# Fitting a minibinder to a pyridoxamine 5'-phosphate oxidase-related protein

The surface this binder covers combines a largely hydrophobic helical patch, a set of neighboring strands and a few loop residues. It belongs to a pyridoxamine 5'-phosphate oxidase-related FMN-binding protein, and the binder is a helical miniprotein of 64 residues. All structures and effects described here are computed, with none measured by experiment.

Target sequence: MDKNEIFNLINQNPVFFLATTDGDQPRVRGMLLYRADESGIIFHTGAMKDLYTQVTKNNKVELCFYGPNKGIQIRVRGELEIVDDNNLKDEIVQHPSRQFLKPWRDQLDARTFYKQFVVFRLKNGIAVKWTMEDNFAPKTEIQL

Starting binder: SDEYDEEEVDELIEQFLRYYEERNPKLAKALRKAFKELLKDFDEDIVYAIVVALRMEGDYFFLA

Predicted structure:
Amino acid sequence: MDKNEIFNLINQNPVFFLATTDGDQPRVRGMLLYRADESGIIFHTGAMKDLYTQVTKNNKVELCFYGPNKGIQIRVRGELEIVDDNNLKDEIVQHPSRQFLKPWRDQLDARTFYKQFVVFRLKNGIAVKWTMEDNFAPKTEIQL
Amino acid sequence: SDEYDEEEVDELIEQFLRYYEERNPKLAKALRKAFKELLKDFDEDIVYAIVVALRMEGDYFFLA
Repeated sequence: MDKNEIFNLINQNPVFFLATTDGDQPRVRGMLLYRADESGIIFHTGAMKDLYTQVTKNNKVELCFYGPNKGIQIRVRGELEIVDDNNLKDEIVQHPSRQFLKPWRDQLDARTFYKQFVVFRLKNGIAVKWTMEDNFAPKTEIQL
Repeated sequence: SDEYDEEEVDELIEQFLRYYEERNPKLAKALRKAFKELLKDFDEDIVYAIVVALRMEGDYFFLA
């Protein structure tokens, strides 16, 4: 499987679980992908969330995507970057798939919303694919 | 694929919105409208994924 197939699978299964560290305590929660391609795996969170603090202290993470109908799990590990790019933030908040953000945007002034809206990007991640057929096989790592 | 029909997604949306109906009725009304617009433009599986992510949100982006 090449990296373009991995990006396609990830984009088709945008709910994923993000593992972070809180000191020596692993933490995990569900997240929503914005986009995955050569420019990175991009998603967002709120600055008030515990995961934001966890990532600012230790940016090593792992993402787990599961395609239930295909029986495929994709794990991607790497280092998260906080993207302080107002053009990308504008793109995301105006994107049709993010219309559900508009009610929250409308309740806050723009300055407050943009301070709270954190965009993460994972570039150069290392992906591992799992299938039932490969359950006992050595894992193959794919540089994204 | 994990196919969801529109009625299943609508039920999921309403379950999600119950949290906001009591806390912020204005936000709940606006969110309901936004989800209905999403269903016009996006596959039910994508809208389902959005609502599932929001329902699982402990650390997902929300401004309460």

The binder's second helix lies along target Q99, F100, P103 and W104, its third helix meets target F17 and L32, and its tail runs past target R29 and K49. Each variant is made from the working design, meaning the best one so far.

## The second helix and the tail

The A30W+L63Y variant is predicted to bind less strongly and is dropped. Originally, binder A30 rests against target P103 and binder L63 against target W104. The new aromatic rings may be too bulky there, but the variant cannot be placed reliably, and neither substitution can be singled out.

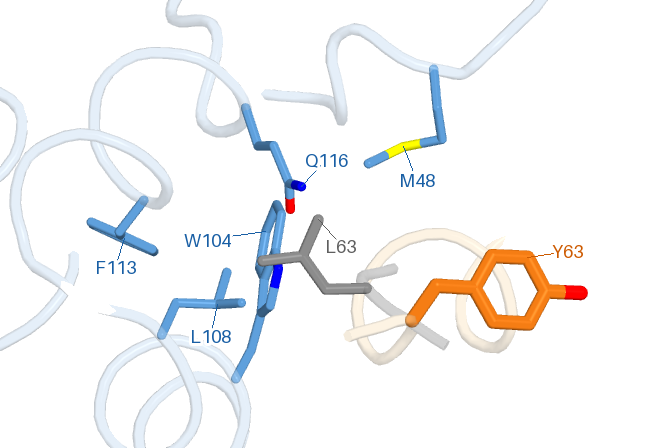
L63Y near target M48, W104 and L108, with the old side chain in gray, the new one in orange and target residues in blue. Dashes in these pictures mark polar contacts in a single prediction; some don't hold up in repeat predictions, and the text doesn't count them.

Relative to the working design, L31Q+F35M seems to disfavor complex formation in the model, so the starting sequence stays. Binder L31 contacts target P103 and W104, while binder F35 grazes target F100. A polar amide plausibly suits this greasy patch less than leucine, though the variant's position is too uncertain to confirm that.

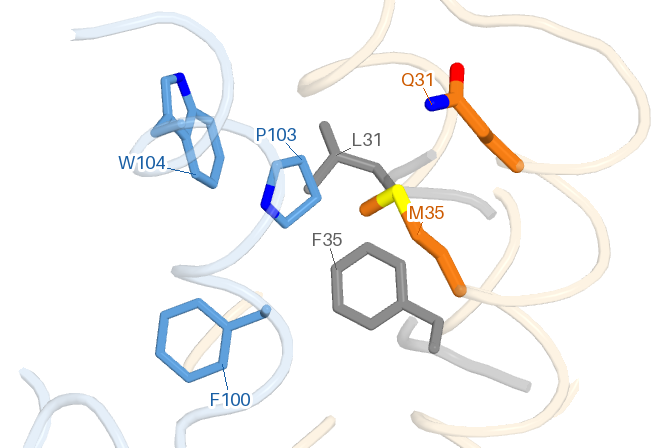
L31Q+F35M laid onto the earlier design's pose, beside target F100, P103 and W104.

With G58D applied, predicted binding is greatly enhanced, and this becomes the working design. The glycine makes a backbone hydrogen bond to target K49, whereas the aspartate forms a salt bridge with target R29. That charge pairing is the likeliest reason for the gain, although other contacts shift too. Binder F16, A53 and F62 pick up target W104, V15 and Q116, respectively, while binder A49 leaves target P14 and binder F61 leaves target F113 and Q116.

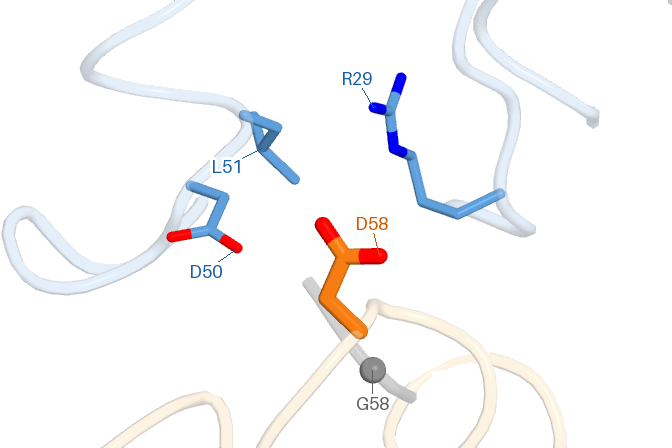
G58D with target R29, D50 and L51.

According to the prediction, K26Y+E37I+D58N makes the binder far worse at holding the target, and it is discarded. Binder K26 and E37 only brush target Q107 and Q99, whereas D58 supplies the salt bridge. Neutralizing it is the natural suspect, but three things change together and no dependable pose emerges.

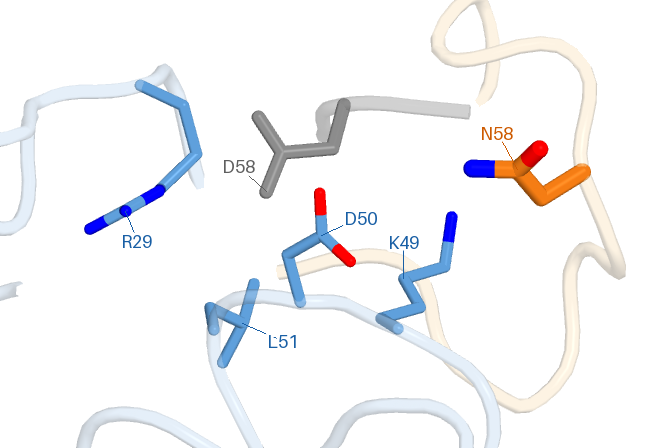
D58N laid onto the earlier design's pose, near target R29, K49 and L51.

The F62I variant is expected to bind less strongly, so the working design stands. Binder F62 lies among target W104, F113, Q116 and F117. Isoleucine instead contacts target M48 and makes a backbone hydrogen bond to Q116. Leaving the aromatic cluster apparently costs more in this background than is recovered by new contacts from binder L38, F61 and L63.

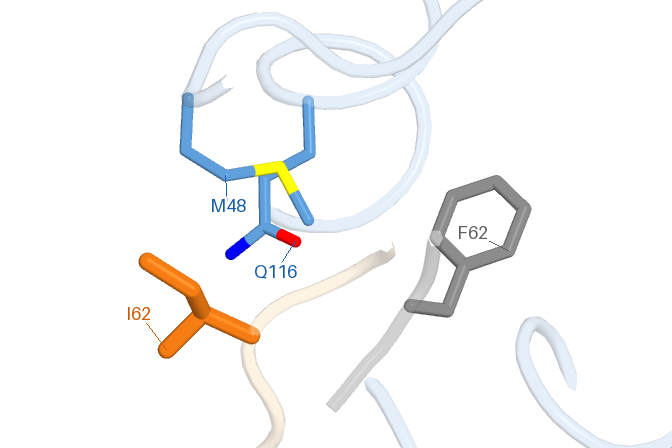
F62I beside target M48 and Q116, with the old binder laid onto the new pose.

In the model, E37N+E57Q+L63K seems to leave complex formation about unaffected, and it is not adopted. Binder Q57 retains the glutamate's contact with target M31 and its hydrogen bonds to target T45 and K49, suggesting that these matter more than the charge. Binder position 37 gives up a marginal contact with target Q99, position 63 stays peripheral, and binder A64 gains a backbone hydrogen bond to target Q107.

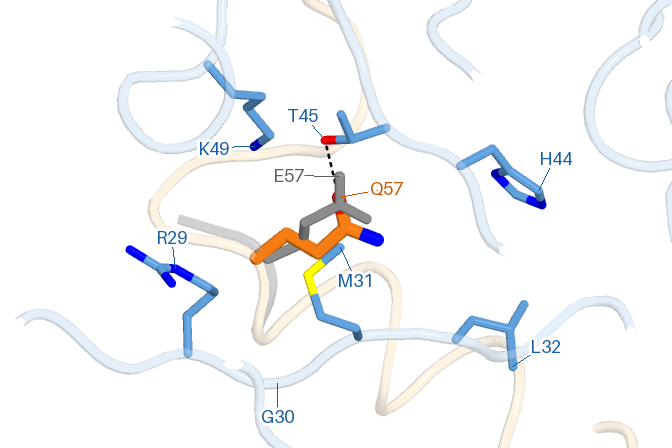
E57Q among target M31, T45 and K49.

## The binder's amino terminus

With D5T applied, computed binding is roughly maintained, and the working design is unchanged. Neither side chain makes a lasting contact with the target, which fits the neutral result.

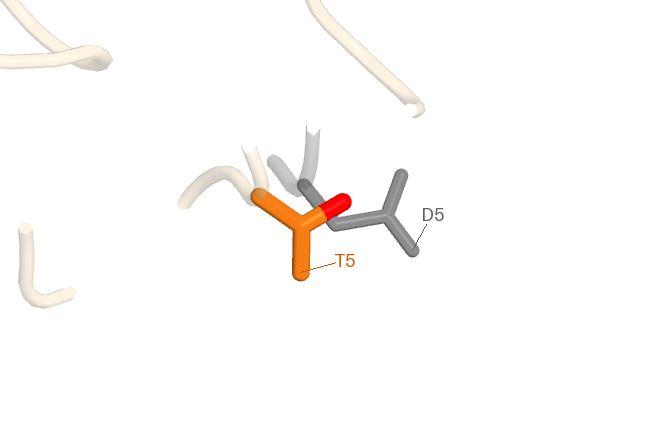
D5T, with no target residue close enough to draw.

## Around target F100 and the adjoining strands

The prediction is that L38M+F62I+L63P makes the binder better at holding the target, and all three substitutions carry forward. Binder M38 keeps the leucine's contacts with target S97 and F100 and adds Q99. Binder I62 now sits against target F100 and W104, and P63 settles on target M48 and W104, which the leucine only skimmed. Elsewhere, binder A34 gains target Q99 and E57 gains target L51, while binder F16, Y20 and L27 lose target W104.

F62I is unfavorable alone, so context matters. Proline may restrain the tail in a way that seats isoleucine better, but its effect cannot be separated from that of L38M.

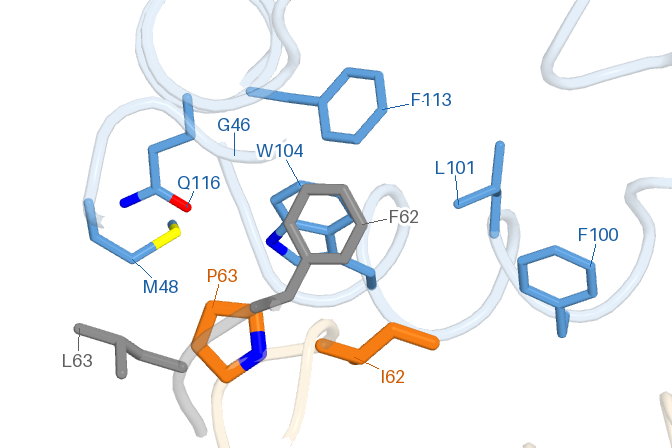
F62I+L63P with target M48, F100 and W104.

The L54F variant is predicted to bind much less strongly and is rejected. Both side chains reach from the third helix to target F100, so the contacts do not explain the loss. Perhaps the rigid ring fits poorly in a space suited to leucine.

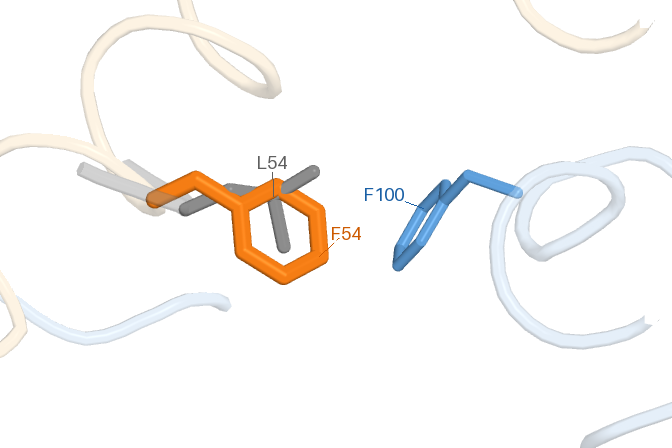
L54F next to target F100.

Against the working design, L27F+A53V+D58N seems to strongly disfavor the modelled complex, and it is set aside. Binder position 27 keeps target P103 and Q107, while position 53 keeps target V15 but trades L32 for M31. Binder N58 has no stable contact, giving up both target R29 and K49, and binder N24 loses its hydrogen bond to target Q107. Both variants containing D58N fare badly, which supports a role for the charge without isolating it.

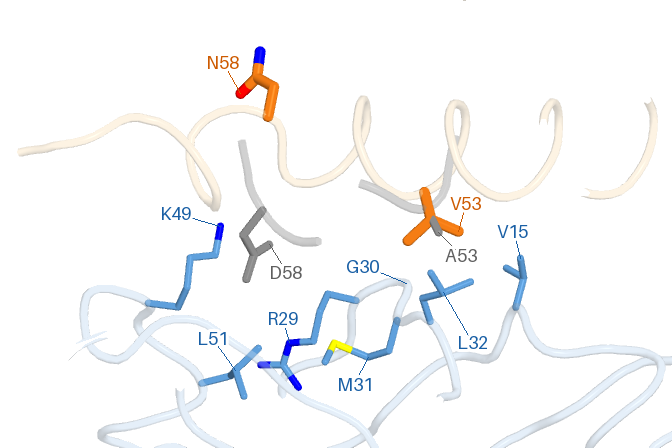
A53V+D58N with target V15, R29, M31 and L32.

With E21A+M56L applied, binding is predicted to be enhanced, and the pair joins the working design. Binder position 21 has no steady partner on the target before or after, and L56 contacts target F17 and G30 just as methionine does. The contacts therefore leave the gain unexplained. Leucine's lower flexibility or alanine's preference for helices could contribute.

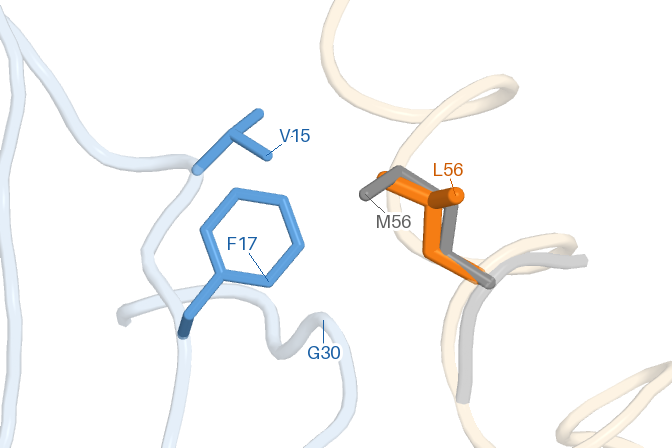
M56L beside target V15, F17 and G30.

## The loops near target K49 and P96

According to the prediction, D5T+D59K makes the binder worse at holding the target, so both aspartates stay. Binder D59 lightly touches target K49, and lysine loses that contact. Position 5 remains off the interface and D5T was neutral earlier, so repulsion between the two lysines is a reasonable inference. Binder E57 gains a salt bridge to target K49, but binder L31 loses target F100.

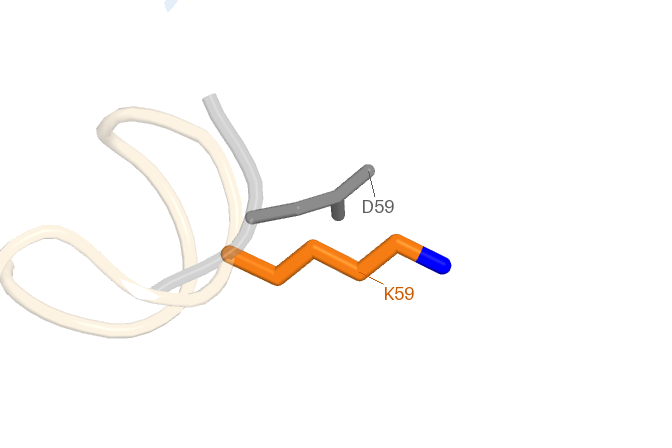
D59K, with no target residue near enough to show.

The S1D+Y60P variant is expected to bind far less strongly and is dropped. Binder position 1 engages nothing on the target in either form. Binder Y60 makes a backbone hydrogen bond to target K49, which becomes a glancing contact with proline, and binder F61 loses target H44. Proline lacks an amide hydrogen and restricts backbone angles, so it probably distorts this stretch.

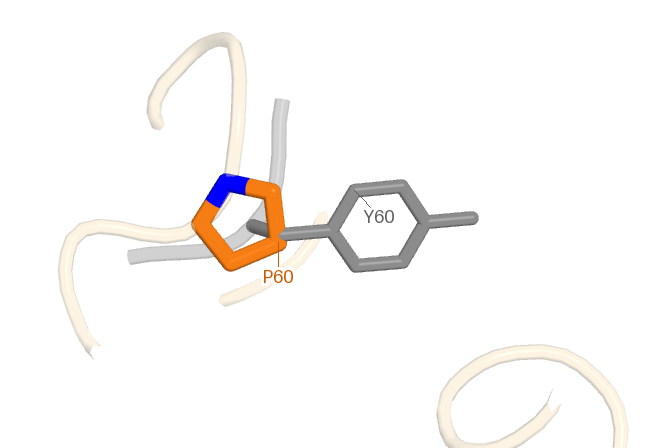
Y60P, with no target residue within drawing range.

Relative to the working design, F42L+D45R is computed to disfavor complex formation sharply, and it is not kept. Binder L42 still meets target P96 and S97, and R45 grazes target Q12 where aspartate had no partner. Binder I50 gains target S97 as M38 loses it, binder A53 loses target V15, and binder E57 loses its hydrogen bond to target T45. These scattered changes suggest altered seating, which either substitution could cause.

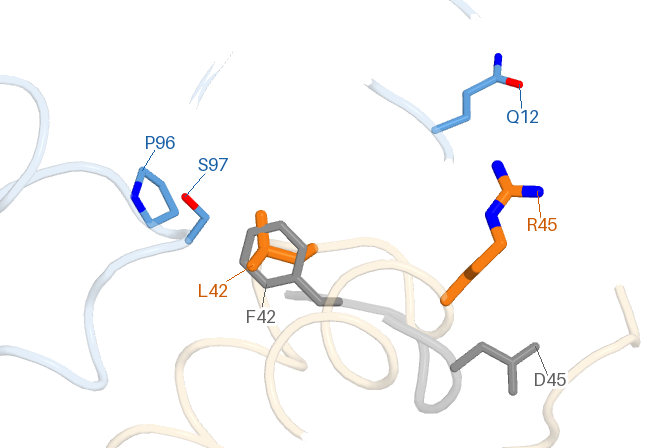
F42L+D45R with target Q12, P96 and S97.

With D41E applied, predicted binding is about maintained, and the aspartate stays. The longer side chain brushes target P96 as well as Q99, while binder A34 loses target P103. This edge position seems to accept either acid.

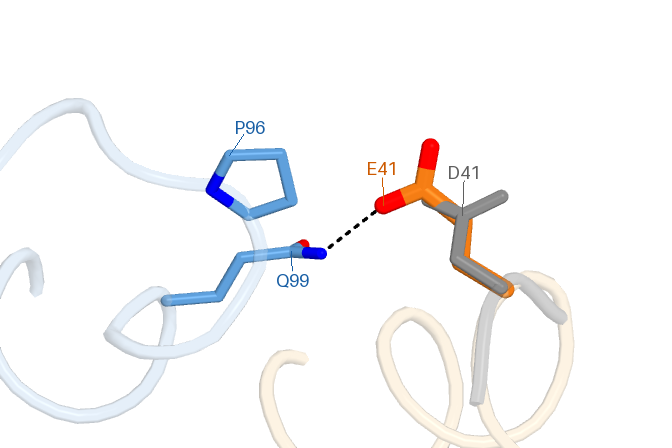
D41E near target P96 and Q99.

## The tail against target G30 and T45

The model has S1D+E57S making the binder much worse at holding the target, so the pair is rejected. Binder position 1 again lies off the interface. Binder E57 forms a backbone-to-backbone hydrogen bond with target G30, lies against M31 and L51, and hydrogen bonds to T45. Serine manages only faint contacts with target R29, G30 and K49, and binder F61 loses target H44 and L101, although binder D59 gains target K49. Since glutamine was tolerated earlier, serine is probably just too short.

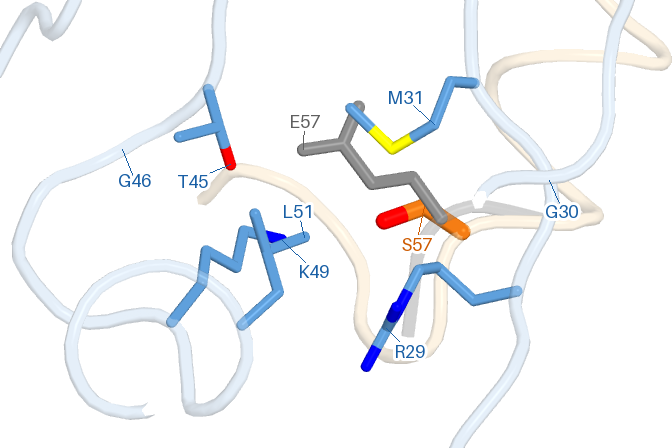
E57S among target G30, M31, T45 and L51.

## The interface as a whole

The best design overall is E21A+L38M+M56L+G58D+F62I+L63P. It has a confidently modelled interface and is predicted to bind far better than the starting sequence.

Final binder: SDEYDEEEVDELIEQFLRYYAERNPKLAKALRKAFKEMLKDFDEDIVYAIVVALRLEDDYFIPA

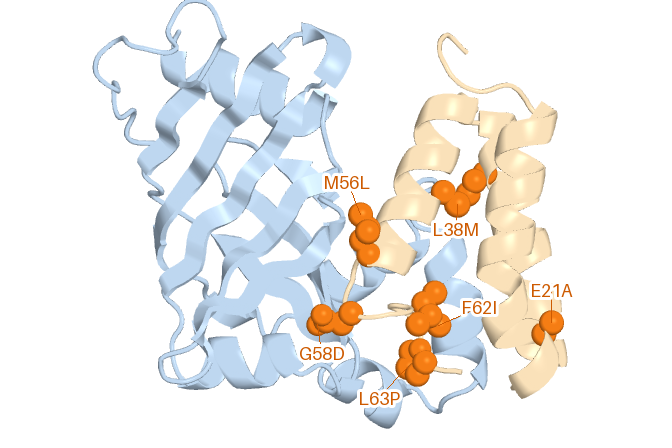
The final complex, with the target in pale blue, the binder in pale orange and side chains that differ from the start as orange spheres.

The predictions favor hydrophobic cover from target P96 to W104, supplied by binder L27, A30, L31, A34, F35, M38, F42 and L54, with aliphatic I50, A53 and L56 against the target's strands. In the binder's tail, aromatic F61 sits among target H44, F100, W104 and F117, and I62 is favored in company with M38 and P63. The preferred polar anchors are an acid at binder position 58 for target R29, a long hydrogen-bonding side chain at 57 for target T45, and a backbone at 60 able to bond to target K49.

On the binder, the predictions argue most directly against phenylalanine at 54 and against F62I alone. Less directly, because the substitutions come in combinations, they discourage neutralizing 58, shortening 57, and placing lysine at 59, proline at 60, a bulky ring at 30 or a polar side chain at 31.